# A minibinder at the aromatic site of the YEATS4 domain

A tryptophan dominates this site on the YEATS domain of human YEATS domain-containing protein 4 (YEATS4). Two helices and the tail of an 89-residue minibinder all converge on it.

Target sequence: RVKGVTIVKPIVYGNVARYFGKKREEDGHTHQWTVYVKPYRNEDMSAYVKKIQFKLHESYGNPLRVVTKPPYEITETGWGEFEIIIKIFFIDPNERPVTLYHLLKLFQSDTNAMLGKKTVVSEFYDEMIFQDPTAMMQQLLTTS

Starting binder: LSVEEESRLREEVLRRIAEALDRYDLTKDELFEHAYVLMDMLDELNELAEATTDEREKAMYLADIEAAAAVLGRVQDRIREKVREEGPQ

Every structure here is computed, and every effect on binding is a prediction model's judgement of the interface, not a measurement.

That tryptophan is target W79. Binder helix 2 runs from it past target F107, K23 and Y19 to K118, while helix 3 returns from target M114 over F107 to W79. The tail lies against target H29, H57, S59 and Y60. Each mutant is compared with the parent sequence, meaning the best design so far.

## The tail and the flank of target W79

The predicted outcome of Q89->F for engagement of the target is a loss. Binder Q89 hydrogen-bonds to target H29 and the S59 backbone and rests against Y60, whereas the mutant cannot be placed reliably. A phenyl ring cannot replace an amide's hydrogen bonds, which may be the cost.

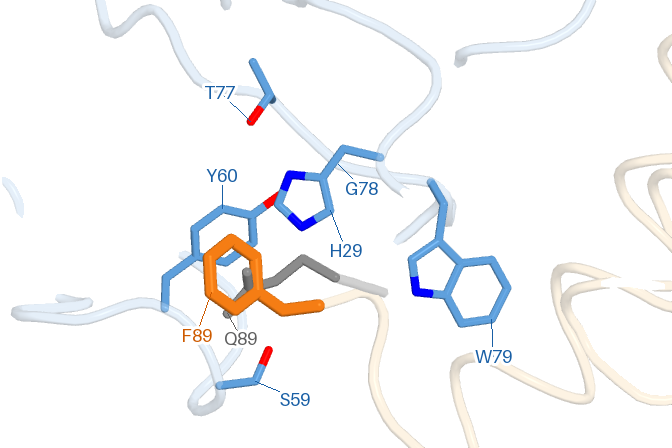
Binder Q89->F near target H29, S59, Y60 and W79, with the old side chain gray, the new one orange and target residues blue. Each close-up shows one of several predicted models, with close polar atoms joined by dashes; the text follows the consensus of the predictions, so the two can differ.

After K28->R, the predicted affinity is lower. Binder K28 lies against target W79, and the arginine mutant has no dependable pose. The charge is conserved, so the broader guanidinium group may be the difficulty.

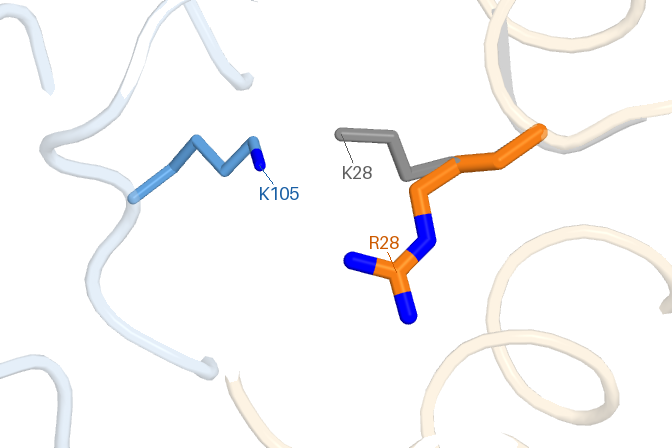
Binder K28->R with target K105, the parent superposed on the new pose.

The F32->W, I65->L, Q89->N mutant loses computed affinity. In the parent sequence, binder F32 touches target T30, W79 and F107, binder I65 meets target M114, and binder Q89 anchors the tail. The mutant's placement is uncertain, and I cannot assign the loss to one change.

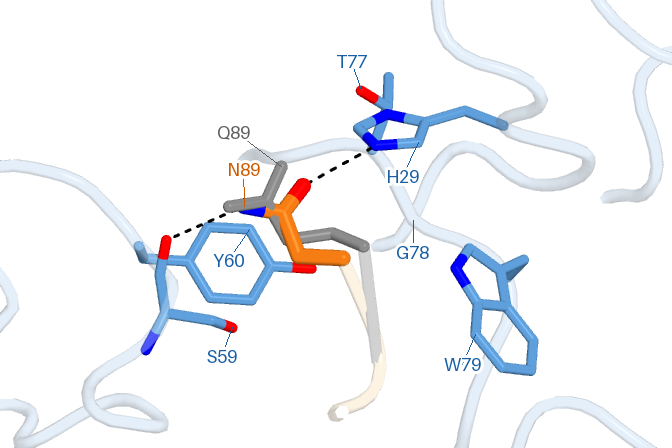
Binder Q89->N beside target H29, S59 and Y60.

## Helix 2 between target Y19 and F107

The modelled result of Y36->Q, I65->L and Q89->N is a slight loss. Binder Y36 covers target Y19, K22 and K23 and hydrogen-bonds to the K23 backbone. The new model is too uncertain to show what glutamine retains of this, or what the other changes do.

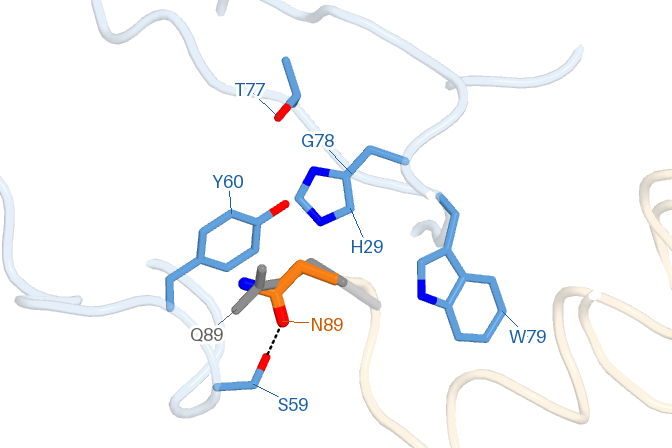
Binder Q89->N with target H29, S59, Y60 and W79.

After Y36->F, the expected affinity is about the same, and the parent sequence stays. This suggests that the tyrosine hydroxyl adds little, although there is no trustworthy pose to confirm that the ring keeps its place.

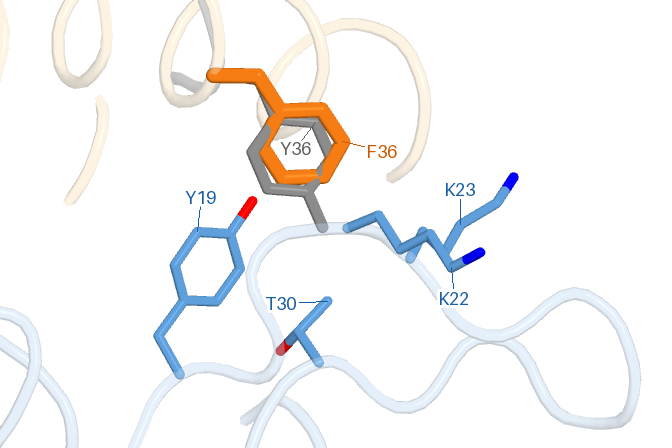
Binder Y36->F among target Y19, K22, K23 and T30.

The F32->V, Y36->F, K82->W mutant is predicted to lose affinity. Binder F32 and K82 both touch target W79 beforehand, and their replacements cannot be located with confidence. Since Y36->F alone is neutral, I suspect the lost ring at 32 or the added bulk at 82.

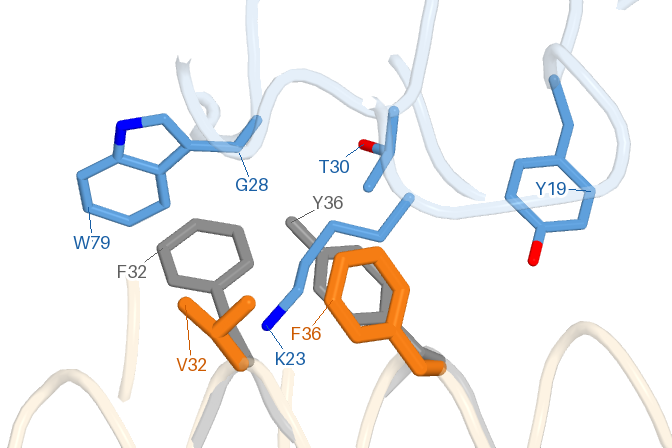
Binder Y36->F and F32->V with target Y19, K23, T30 and W79, the parent superposed on the new pose.

The computed outcome of F32->W, A35->Y and Y36->Q is a large improvement, and this mutant becomes the parent sequence. Binder W32 keeps the contacts with target T30, W79 and F107 and adds H31. Binder Y35 reaches target Y19 and F107, where alanine makes no steady contact. Binder Q36 retains only target K22, and binder E86 leaves target W79.

The larger rings probably fill the space between the target's aromatic residues. Both F32->W and Y36->Q also appear in losing mutants, which makes Y35 a tempting explanation, but nothing isolates it.

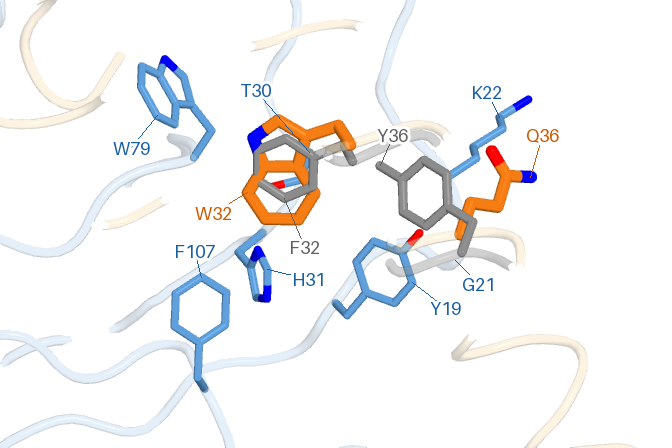
Binder F32->W and Y36->Q with target Y19, K22, T30, H31, W79 and F107.

## The edge near target M114 and K118

After I65->L, the predicted affinity is slightly higher, and the change is carried forward. The contacts do not readily explain it. Leucine only grazes target M114, on which isoleucine rests, and binder N46 loses its hydrogen bond to the M114 backbone. At the other end, binder E86 returns to target W79.

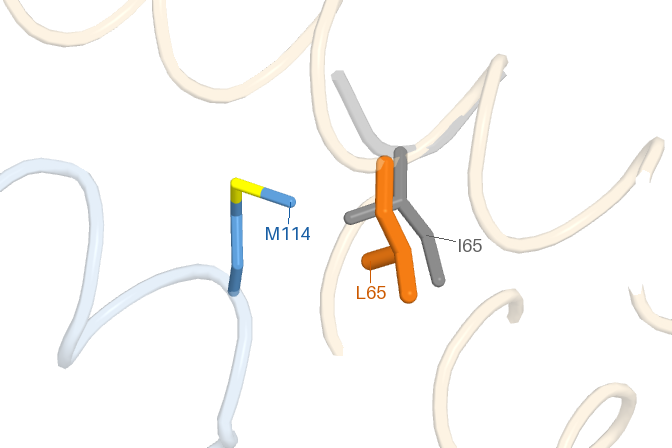
Binder I65->L beside target M114.

The E12->A, M39->N, E57->D mutant roughly keeps its modelled affinity and is not adopted. Binder positions 12 and 57 have no steady contact with the target before or after, and binder N39 meets target Y19 as methionine does. Binder E86 again slips off target W79.

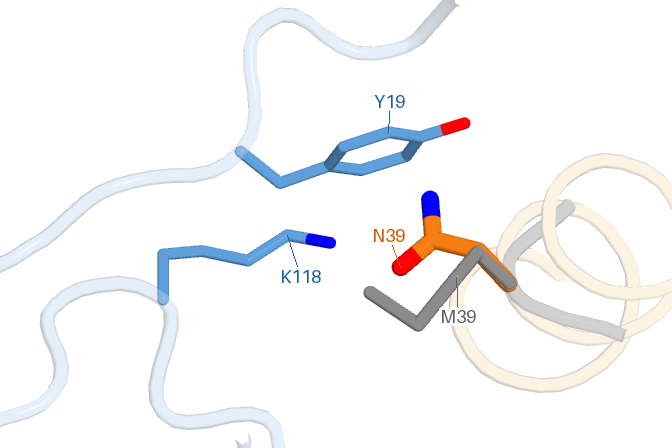
Binder M39->N with target Y19 and K118.

Together, D43->R, L65->I and V83->Y bring a large predicted loss, with no reliable pose. Binder D43 forms a salt bridge with target K118, so arginine would bring like charges together. Binder V83 sits against target W79 and G80, where tyrosine may not fit. Either seems a likelier cause than restoring isoleucine at 65, which matters only slightly by itself.

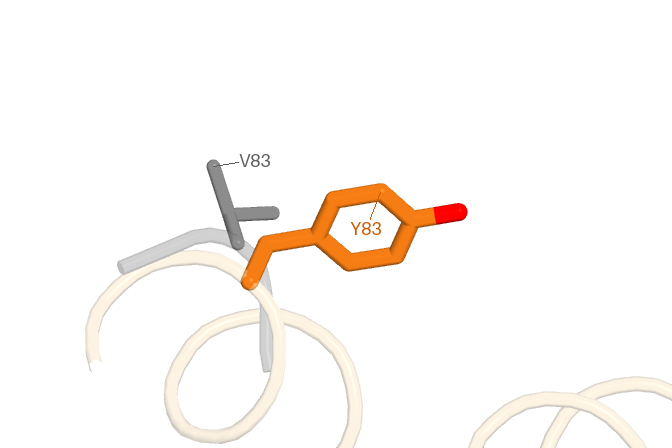
Binder V83->Y, with the parent superposed on the new pose and no target residue drawn.

## The end of helix 3 and the tail

After M39->N, E86->L and Q89->N, the computed affinity is higher, and all three enter the parent sequence. Binder N39 stays on target Y19. Binder L86 stays on target W79, offering the indole a hydrocarbon instead of an acid. Binder N89 preserves the hydrogen bonds to target H29 and the S59 backbone, and its own backbone now bonds to H29 too.

M39->N has already appeared in a neutral mutant, so I lean toward the other two changes. However, Q89->N also occurs in two losing combinations, so any benefit from it may depend on context.

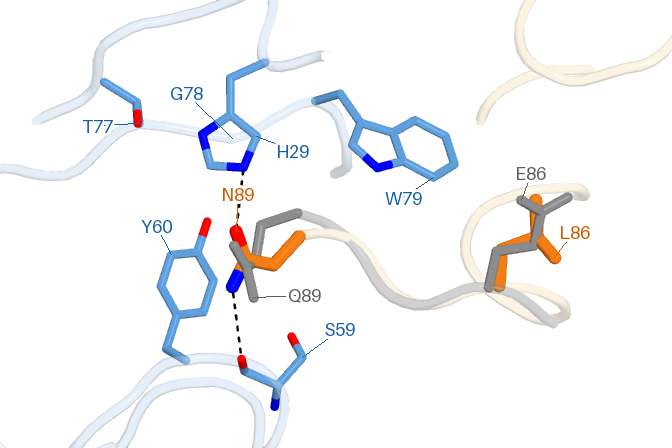
Binder Q89->N and E86->L with target H29, S59, Y60 and W79.

The Q76->Y, R80->Y, P88->M mutant loses a great deal of predicted affinity and cannot be placed confidently. In the parent sequence, binder Q76 and R80 lie on target F107, and R80 pairs with target E81 despite the nearby positive charge of target K105. Binder P88 nestles against target H57, G80 and F82, with backbone hydrogen bonds to target W79 and G80. Losing either the salt bridge or proline's rigidity could be costly.

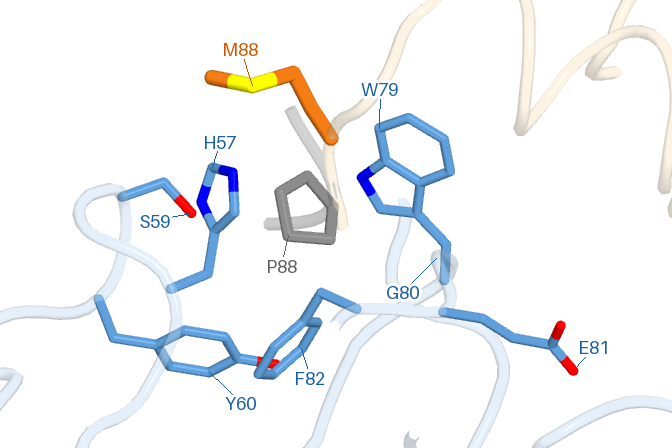
Binder P88->M with target H57, W79, G80 and F82.

The expected outcome of D43->A, I79->L and G87->V is a large loss, and the pose is uncertain. Alanine cannot form the salt bridge to target K118, and leucine reshapes a side chain that touches target W79 and F107. Binder G87 only brushes target H57 and W79, but it may allow a turn that valine resists. These effects cannot be separated here.

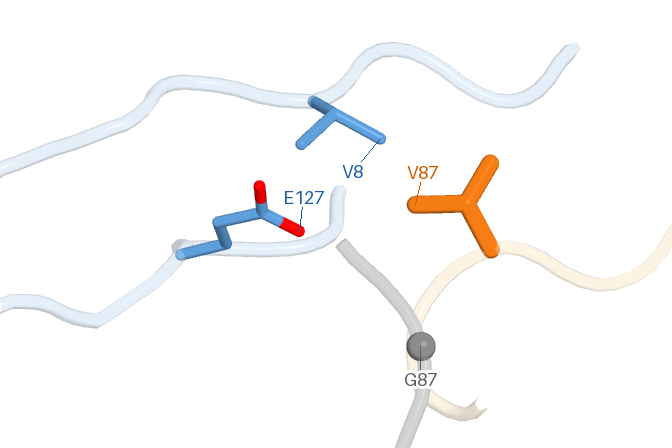
Binder G87->V with target V8 and E127, the parent superposed on the new pose.

## Along the helices, from target W79 to M114

After K28->M, the modelled affinity is slightly lower. Methionine scarcely reaches target W79, and binder I79 and K82 also lose contact with that ring. The tail gains hydrogen bonds to target W79 and S59, and binder R80 moves clear of target K105, but these apparently do not repay the thinner packing.

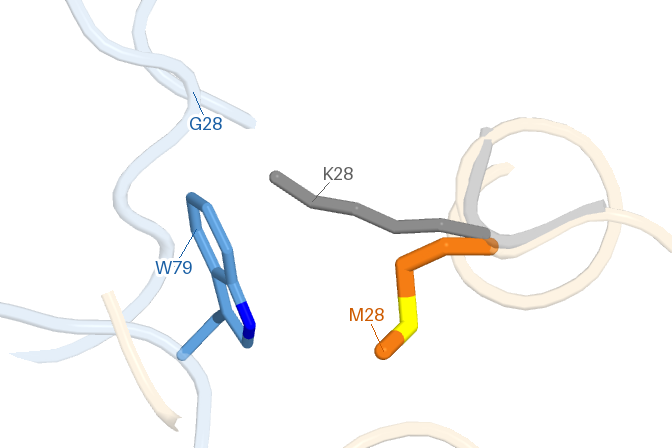
Binder K28->M beside target G28 and W79.

The E66->M mutant keeps about the same computed affinity and is not retained. Both side chains lie against target M114, so making this contact more hydrophobic seems to offer little.

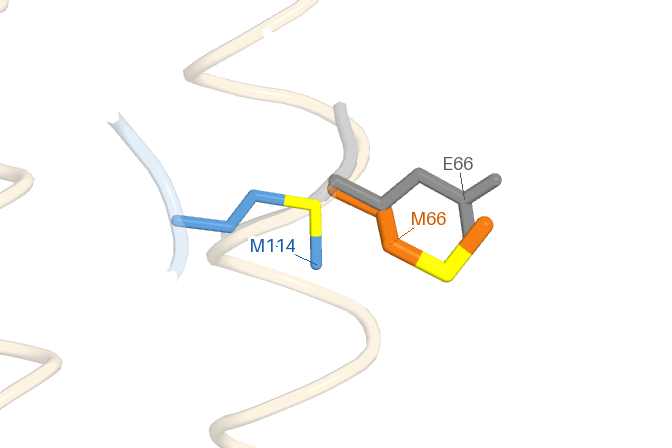
Binder E66->M beside target M114.

The predicted result of Y35->S, Q36->D and G87->I is a large loss, without a credible pose. Serine is too short to span target Y19 and F107 as tyrosine does, and aspartate shortens the side chain touching target K22. Isoleucine again puts a β-branched residue in place of the tail's glycine. Any of these could contribute.

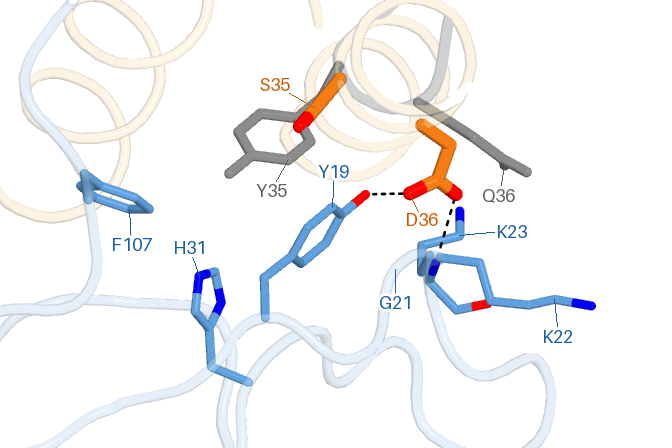
Binder Q36->D and Y35->S with target Y19, K22, K23 and F107.

After K28->V, the expected affinity is lower. Valine still touches target W79, but binder L86 no longer does. Binder N89 trades a hydrogen bond to target H29 for one to S59, and binder L65 settles on target M114. Since arginine, methionine and valine all fall short, lysine's particular combination of reach, slimness and charge probably suits the indole.

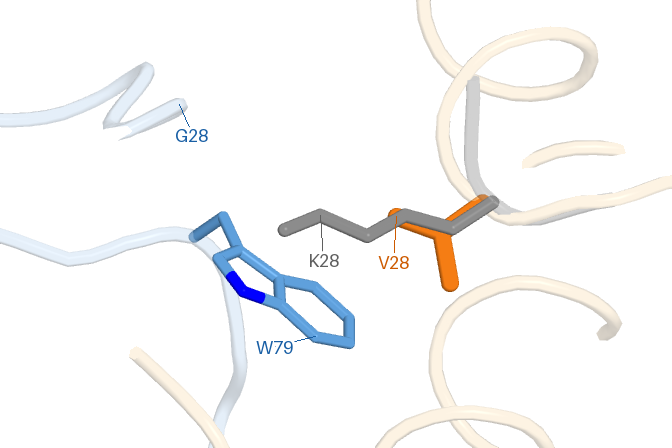
Binder K28->V beside target G28 and W79.

## The whole interface

The best design carries F32->W, A35->Y, Y36->Q, M39->N, I65->L, E86->L and Q89->N. It is predicted to bind far better than the starting binder, and its interface is modelled with confidence.

Final binder: LSVEEESRLREEVLRRIAEALDRYDLTKDELWEHYQVLNDMLDELNELAEATTDEREKAMYLADLEAAAAVLGRVQDRIREKVRELGPN

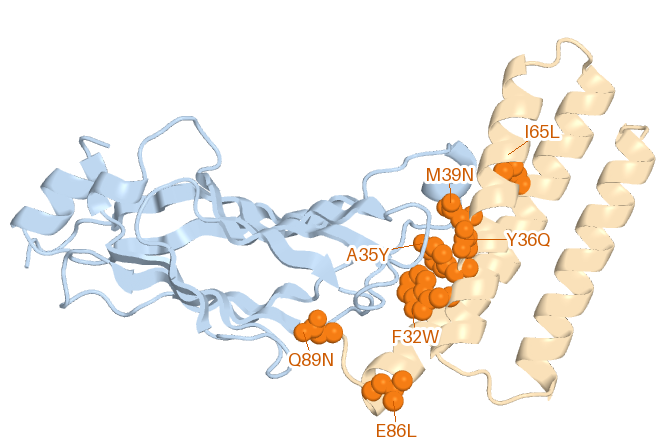
The final complex, with the target pale blue, the binder pale orange and side chains that differ from the start as orange spheres.

The predictions favor a binder that covers the target's aromatic residues. On helix 2, that means large rings at 32 and 35 across target W79, F107 and Y19, a gain seen together with glutamine at 36. Around target W79, they favor lysine at binder 28, alongside the aliphatic I79, V83 and L86. The favored tail has glycine at 87, proline at 88 and an amide at 89 for target H29 and S59. Binder D43 and R80 supply charges complementary to target K118 and E81, while binder positions 39 and 66 appear more forgiving.

Single changes argue against arginine, methionine or valine at binder 28, and against phenylalanine at 89. Less directly, the combined changes argue against shrinking the binder's rings at 32 or 35, removing its salt bridges, putting tyrosine at 76 or 83, or disturbing the glycine and proline of its tail.